A protein surface made of prolines, asparagines and aromatic rings, with charged residues nearby, poses a mixed chemical problem: a binder has to cover the nonpolar rings while leaving the polar groups with partners or with water. Here the surface belongs to a bacterial restriction endonuclease, and the binder is a nanobody. All structures and binding outcomes below come from computation, and none has been measured.

Target sequence: MPYKYEIINCQDPYNNSNIKRTYKVIKFTFDNNNPHAPFYYNKAWELAQKVNPHKANDSINKRDKDRLILDTLGGVLSEYGWYFYIKGIFGDIVSFTPFQSASNQIDLLLNNGKKIEVRSSFPRNGIKFALCNERYHFKNICKYDNLYKPNEVDKDFFACVLFETPKADMLESKNIIFYLIGGSTREMMEDENISFKSDLVAEDDLTQEKTTYKVIKLSNALDIEGFEKYMINMGYNKIKSNQKSLKTI

Starting nanobody: DVQLVESGGGLVQAGGSLRLSCAASGFTVNDYIMYWGRQAPGKGREWVSGININMGSTAYASSVKGRFTISRDNAKNTLYLQMNNLKPEDTALYYCAKVSRAGGRVDGYWGQGTQVTVSS

Backbone model:
Amino acid sequence: MPYKYEIINCQDPYNNSNIKRTYKVIKFTFDNNNPHAPFYYNKAWELAQKVNPHKANDSINKRDKDRLILDTLGGVLSEYGWYFYIKGIFGDIVSFTPFQSASNQIDLLLNNGKKIEVRSSFPRNGIKFALCNERYHFKNICKYDNLYKPNEVDKDFFACVLFETPKADMLESKNIIFYLIGGSTREMMEDENISFKSDLVAEDDLTQEKTTYKVIKLSNALDIEGFEKYMINMGYNKIKSNQKSLKTI
Amino acid sequence: DVQLVESGGGLVQAGGSLRLSCAASGFTVNDYIMYWGRQAPGKGREWVSGININMGSTAYASSVKGRFTISRDNAKNTLYLQMNNLKPEDTALYYCAKVSRAGGRVDGYWGQGTQVTVSS
Repeated sequence: MPYKYEIINCQDPYNNSNIKRTYKVIKFTFDNNNPHAPFYYNKAWELAQKVNPHKANDSINKRDKDRLILDTLGGVLSEYGWYFYIKGIFGDIVSFTPFQSASNQIDLLLNNGKKIEVRSSFPRNGIKFALCNERYHFKNICKYDNLYKPNEVDKDFFACVLFETPKADMLESKNIIFYLIGGSTREMMEDENISFKSDLVAEDDLTQEKTTYKVIKLSNALDIEGFEKYMINMGYNKIKSNQKSLKTI
Repeated sequence: DVQLVESGGGLVQAGGSLRLSCAASGFTVNDYIMYWGRQAPGKGREWVSGININMGSTAYASSVKGRFTISRDNAKNTLYLQMNNLKPEDTALYYCAKVSRAGGRVDGYWGQGTQVTVSS
């Protein structure tokens, strides 16, 4: 496997009270020099052809194609990161789904029928700033808004990934570093005391038009420990491992 | 111009062995990965085994680990896949490929492939 990961405790970036919250995340390091890395590049290329077939096929120069792959590579790595983490903790209860469409895609499916959407973001100021800067309210972007994308398939959990490695550097760096930071349940996204609409641009390209999302501040979102409790409350049990299931492969 | 020519395929009984070769020409060695893939009839392409040419590290799909061995002869610019304890489910068209580090391309160059057929 071209990756390794470790559990990291972080300070809550919005801890402006006398009570501090430790935020548990999973740091993944993907090794581009690993001979298995091309498996993931090929998955990203296949996805790019399905999502934007005309744009992907109309690219005249190599850099346009590389940008197209970079957009989908982040998503692919994020989905596999959550897949391997869930499988490592809870066993063979998680699967990928066949591609359907951008609006109807389910990224991960649990064997009890629960659906997980995986979303990735590239914070322009890096992970420590995004997670640990008390002056900024980093928002866990967990999309659920029928007004924004009508007819979207209902999801049960919105899993989030933050990339430390800039998108432009992903294929040129030796390592791609990203974090599983938890996320939010459907019930949390429907709770208007903690969720709200926000107009956002991609943090890695501020020239794009703003898009409306439904978001939850990091201070109100579930970290990895919160996700594990969500899974246990659904009746899943952690498997006993040799402590290798969450560590370098 | 880059060329990859696979050879060494054939018909073999289950439990048998074959050695595939991939003769490479037309590119400069630097930090890059080569790999073997396969495509069974009516199925998508499957990554089988890879090697980092500069570092010599190797990786295998779980379905072939312990049975297949990837290696390279740098002097001959040739990639090998030693396949032992072959099973009917290993029947496929086998191809080698190279990844460009500058572009992250996964299917830059491959030839017609070499057919491996494993009978029971």

Numbering runs sequentially along each chain and follows no antibody scheme. In the starting model, the nanobody sits where the target's loop at Asn33 to Pro35 leads into a helix bearing His36, Pro38, Phe39 and Tyr41. Each mutant is made from, and compared with, the parent sequence, meaning the best design up to that point.

Ile33Met, in CDR1, is predicted to be severely damaging. The binder's isoleucine rests against target Asn33, Pro35 and Pro38, whereas the methionine mutant cannot be placed with confidence. Both side chains are hydrophobic, so the proline rings probably call for a compact, branched shape that a flexible chain does not supply.

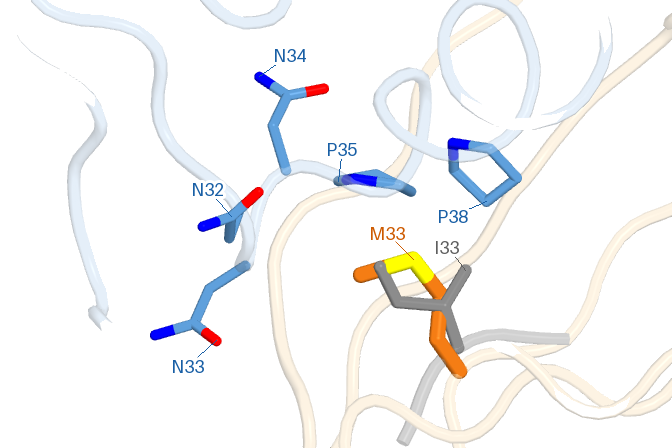
Ile33Met overlaid on the parent pose, with the old side chain in gray, the new one in orange and target Asn32, Asn33, Asn34, Pro35 and Pro38 in blue. The close-ups each come from a single predicted structure, whose polar contacts are dashed; the text counts only contacts that most of the models share.

The CDR3 mutant Ser100Glu underperforms badly in silico. Ser100 has no lasting contact with the target, yet glutamate leaves the model without a dependable binding mode. No lost contact explains this, although the longer, charged side chain may disturb the loop.

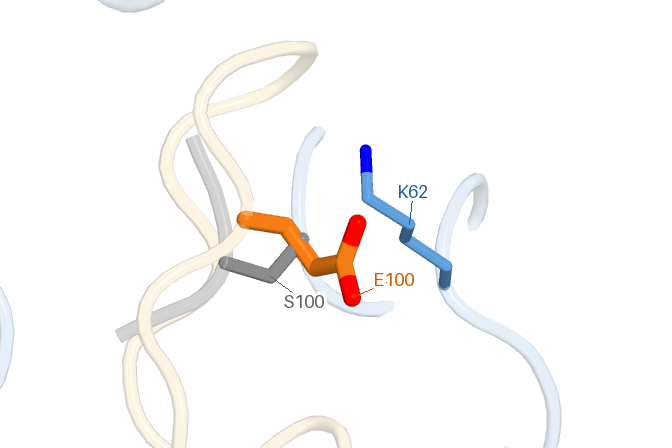
Ser100Glu, shown with target Lys62.

With Ser100Val, the nanobody is much less likely to bind, by the model. Again a serine that does not engage the target is replaced, and the docking becomes uncertain. Since valine is neutral, charge cannot account for both results, and CDR3 may need the small size or the hydroxyl of serine to hold its shape.

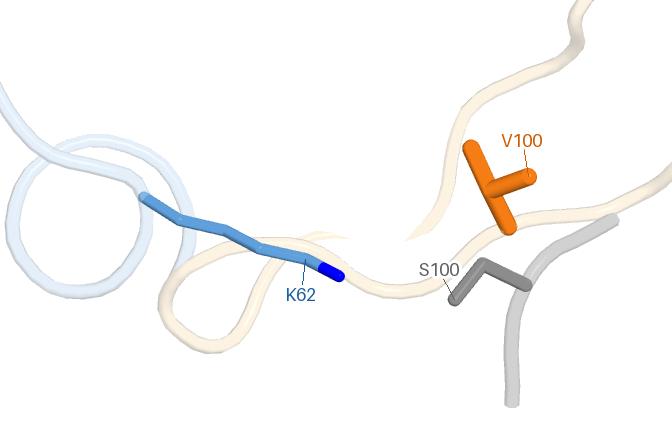
Ser100Val superimposed on the parent pose, with target Lys62.

Asn52Asp, in CDR2, is expected to reduce affinity sharply. Binder Asn52 forms a hydrogen bond to the backbone of target Asn33, and the mutant yields no reliable complex. Aspartate has nearly the same shape but carries a charge and lacks the amide NH2, which suggests that this site needs a neutral hydrogen bond donor.

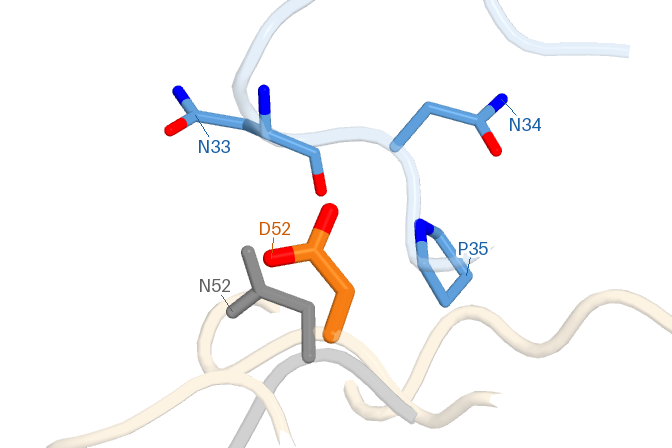
Asn52Asp overlaid on the parent pose, with target Asn33, Asn34 and Pro35.

The modelled interface deteriorates greatly with Gly103Glu in CDR3. The glycine only grazes target Asp66, and its replacement leaves the nanobody's position unresolved. A carboxylate here could be repelled by that aspartate, or the loop may rely on backbone angles that glycine adopts most easily.

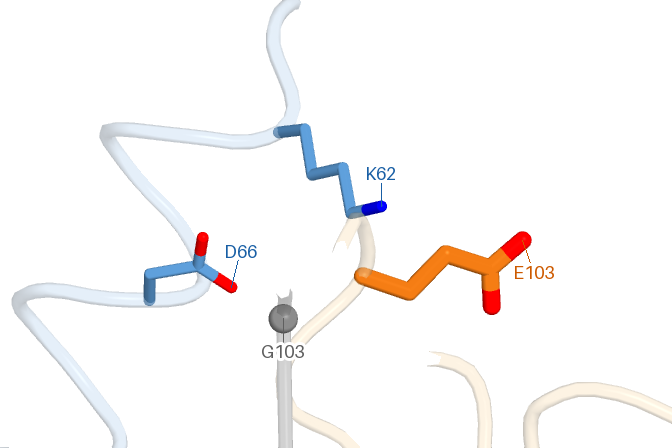
Gly103Glu placed on the parent pose, with target Lys62 and Asp66.

Met55Ser, in CDR2, is predicted to be highly damaging. The methionine lies against target Asn33, while the serine mutant has no convincing fit to the target. A short polar side chain gives up nonpolar bulk, which may matter either at the interface or within the loop itself.

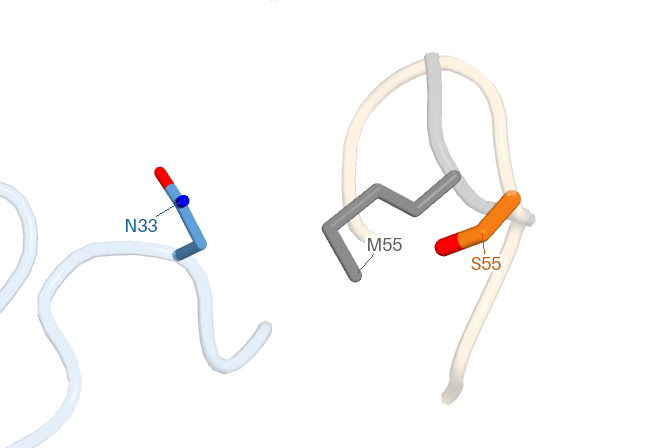
Met55Ser overlaid on the parent pose, with target Asn33.

Ala59Leu, also in CDR2, underperforms by a wide margin in silico. The alanine methyl group fits against target Pro35 and His36, and with leucine the model finds no trustworthy arrangement. The likely cause is crowding, since a larger side chain would hold the two surfaces apart.

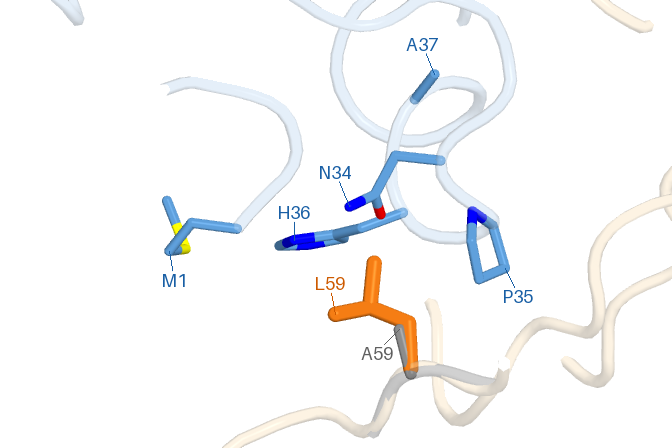
Ala59Leu superimposed on the parent pose, with target Met1, Asn34, Pro35, His36 and Ala37.

A large drop in affinity is expected from Asp107Tyr in CDR3. The aspartate has no persistent target partner in the parent sequence, and the tyrosine mutant docks without confidence. Direct contacts offer no explanation, though a negative charge may be useful on a loop that approaches target Lys62.

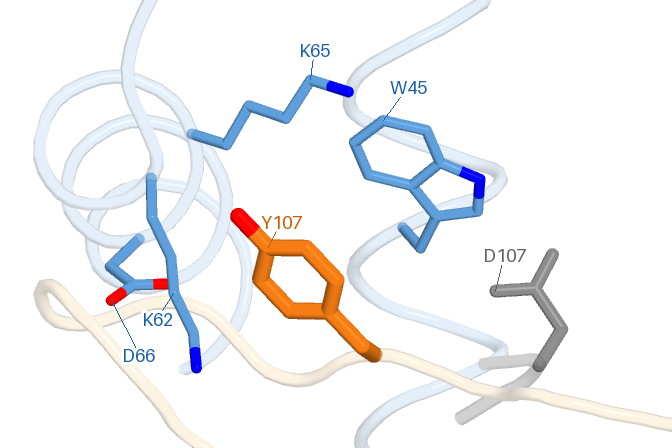
Asp107Tyr placed on the parent pose, with target Trp45, Lys62, Lys65 and Asp66.

Met55Leu is predicted to be advantageous, and this mutant becomes the parent sequence. Leucine gives up the methionine's contact with target Asn33 and makes no steady one of its own, while binder framework Arg45 comes to rest on target Trp45. Taken with the serine result, this suggests that position 55 needs hydrophobic bulk, perhaps to support CDR2, more than it needs to touch the target.

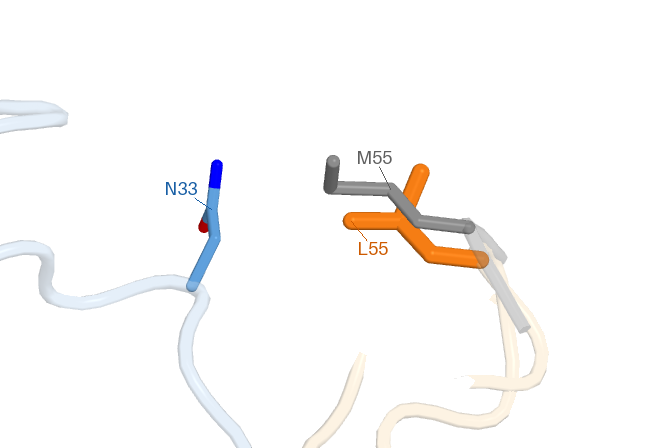
Met55Leu, shown with target Asn33.

The modelled interface improves with Val99Phe in CDR3, which joins Leu55 in the parent sequence. Phenylalanine meets the same target residues as valine, Pro38 and Tyr41, but its broad aromatic face plausibly covers their rings better. Elsewhere, binder Val106 gains a backbone hydrogen bond to target Asp66.

The improvement comes despite some apparent costs. Binder Arg105 now lies near the like charge of target Arg63, and packing is lost between binder Ile33 and target Asn33, binder Trp47 and target Pro38, and binder Arg45 and target Trp45.

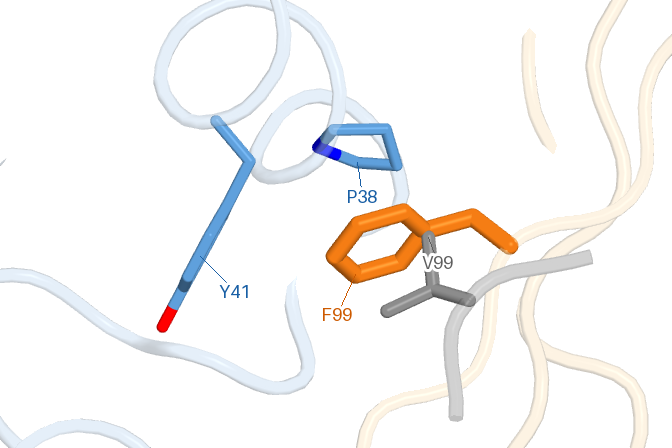
Val99Phe, shown with target Pro38 and Tyr41.

Tyr35Asn, in CDR1, makes binding far less likely, by the model. In the parent sequence, the tyrosine presses on target Pro38 and hydrogen bonds to target Asn42. Asparagine hardly reaches the proline and loses that bond, and the nanobody shifts. Binder Arg101 loses its hydrogen bond to the backbone of target Leu171, and binder Val106 moves from target Tyr41 to Pro38. New packing of binder Ile33 on target Asn33 and binder Arg105 on target Lys65 does not compensate. The tyrosine's ring and reach appear to help set the orientation of the whole binder.

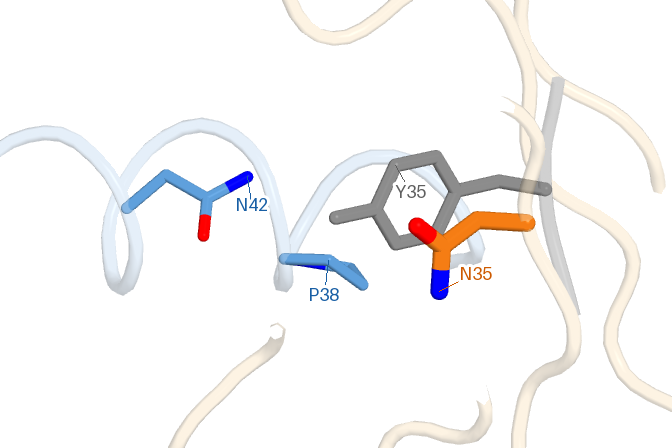
Tyr35Asn, shown with target Pro38 and Asn42.

Gly108Glu, in CDR3, outperforms the parent sequence in silico and is carried forward with Leu55 and Phe99. The glycine has no regular contact with the target, whereas glutamate brushes target Pro38 and Asn42. Such light contacts explain little, and part of the benefit may come from making the loop less flexible.

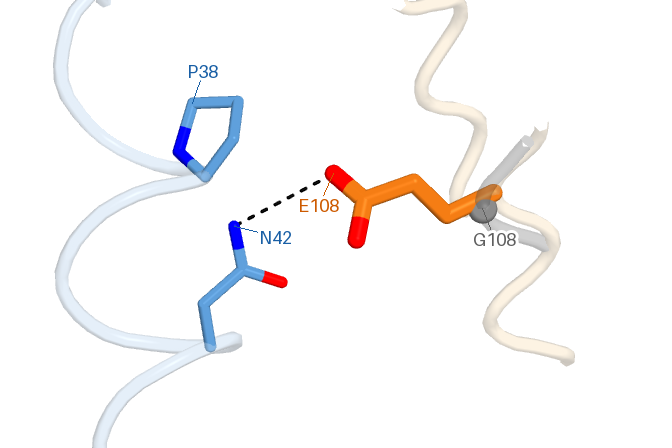
Gly108Glu, shown with target Pro38 and Asn42.

Ile51Leu, in CDR2, is predicted to be tolerated, with no clear gain, so the parent sequence keeps isoleucine. Either residue makes only glancing contact with target Pro35. Exchanging these isomers preserves size and hydrophobicity, and probably changes little that the target encounters.

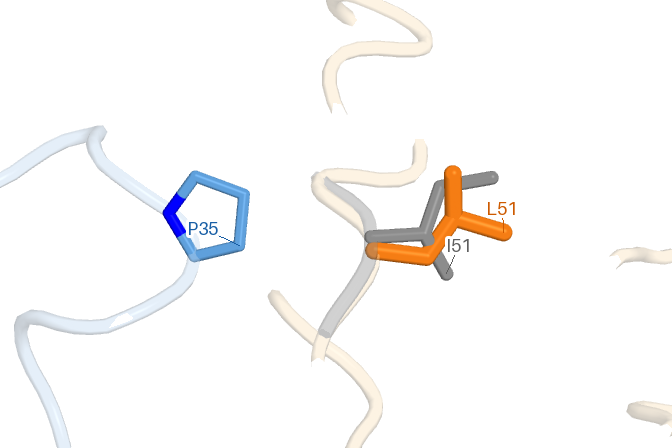
Ile51Leu, shown with target Pro35.

Gly50Trp is expected to reduce affinity drastically. This CDR2 glycine lies just within reach of target Pro35, and the tryptophan mutant has no well-defined place on the target. The faint contact may mark a close approach with no room for an indole ring.

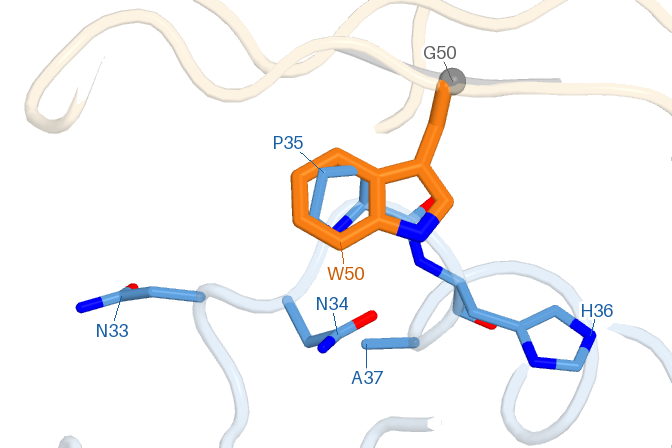
Gly50Trp overlaid on the parent pose, with target Asn33, Asn34, Pro35, His36 and Ala37.

The CDR3 mutant Arg101Leu performs about as well as the parent sequence in silico and is not adopted. Arginine lies along target Asn32 and Tyr41 and hydrogen bonds to target Asn33 and the backbone of target Leu171. Leucine keeps the packing and loses the hydrogen bonds. The nonpolar part of the side chain may therefore do most of the work, with the polar bonds roughly repaying the cost of removing water from arginine.

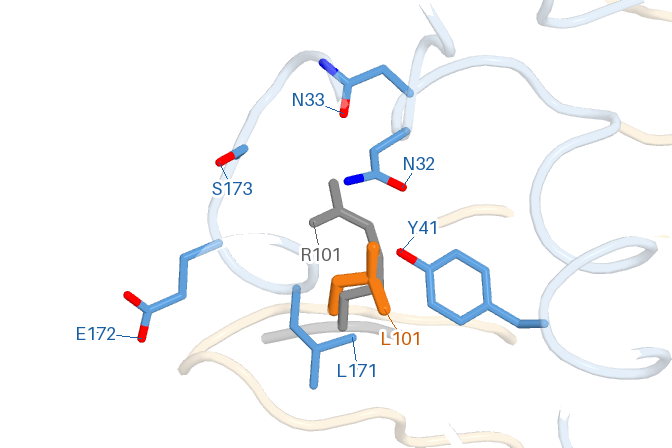
Arg101Leu, shown with target Asn32, Asn33, Tyr41, Leu171, Glu172 and Ser173.

With Gly50Tyr, the modelled interface deteriorates severely. The glycine's slight contact with target Pro35 gives way to a complex that the model cannot settle. Tyrosine and tryptophan often pair well with proline, so their shared result points to a lack of space, although smaller replacements are untested.

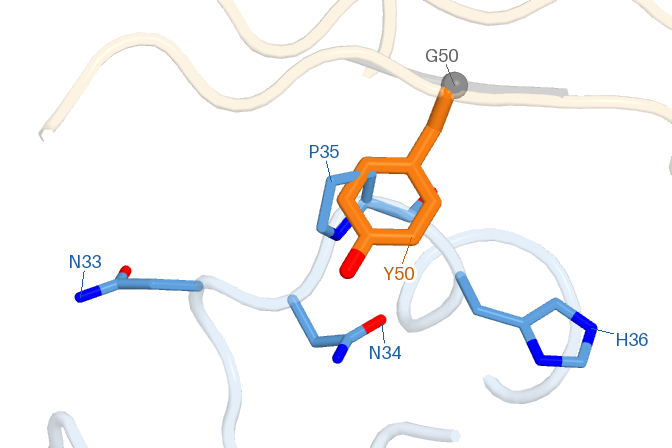
Gly50Tyr superimposed on the parent pose, with target Asn33, Asn34, Pro35 and His36.

Thr58Ile, in CDR2, leaves predicted affinity essentially unchanged, and threonine stays. Both residues merely skim target Pro35. They share a branched shape, and the threonine hydroxyl seems to add little at this interface.

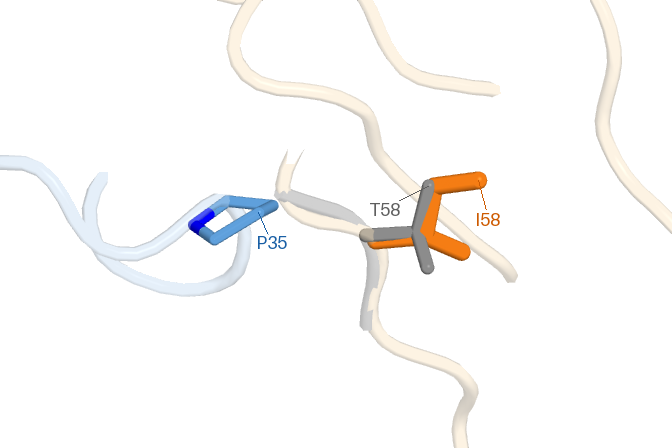
Thr58Ile, shown with target Pro35.

The best design overall carries Met55Leu, Val99Phe and Gly108Glu. It far outperforms the starting nanobody in silico, and its interface is predicted with confidence.

Final sequence: DVQLVESGGGLVQAGGSLRLSCAASGFTVNDYIMYWGRQAPGKGREWVSGININLGSTAYASSVKGRFTISRDNAKNTLYLQMNNLKPEDTALYYCAKFSRAGGRVDEYWGQGTQVTVSS

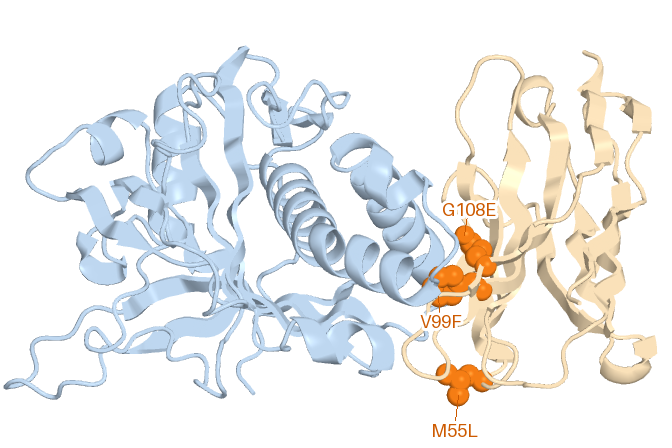
The whole final complex, with the target in pale blue, the binder in pale orange and the side chains of binder Leu55, Phe99 and Glu108 as orange spheres.

The predictions favor a binder that fits closely around target Pro35, Pro38 and Tyr41. On the nanobody, that means branched Ile33 against the prolines, aromatic Phe99 against Pro38 and Tyr41, and Tyr35 spanning target Pro38 and Asn42. Framework Trp47 covers target Pro35, His36 and Phe39 and hydrogen bonds to the Pro35 backbone, while the neutral amide of binder Asn52 meets the backbone of target Asn33. Binder positions 50 and 59, beside target Pro35, do best when small.

CDR3 extends the modelled interface to neighboring parts of the target. Binder Val106 nestles among target Tyr41, Ile69 and Leu171, backbone hydrogen bonds link binder Gly104 to target Glu172 and binder Val106 to target Asp66, and binder Asp107 forms a salt bridge with target Lys62. At binder position 101, either arginine or leucine supplies the packing. Among binder positions with little direct contact, the predictions prefer leucine at 55, serine at 100, glycine at 103 and glutamate at 108, and accept the similarly sized replacements tried at 51 and 58.

The changes to avoid in the binder, by the model, are added bulk at 50 or 59, a flexible methionine at 33, short polar residues at 35 or 55, acidic residues at 52, 100 or 103, valine at 100, and tyrosine in place of the carboxylate at 107.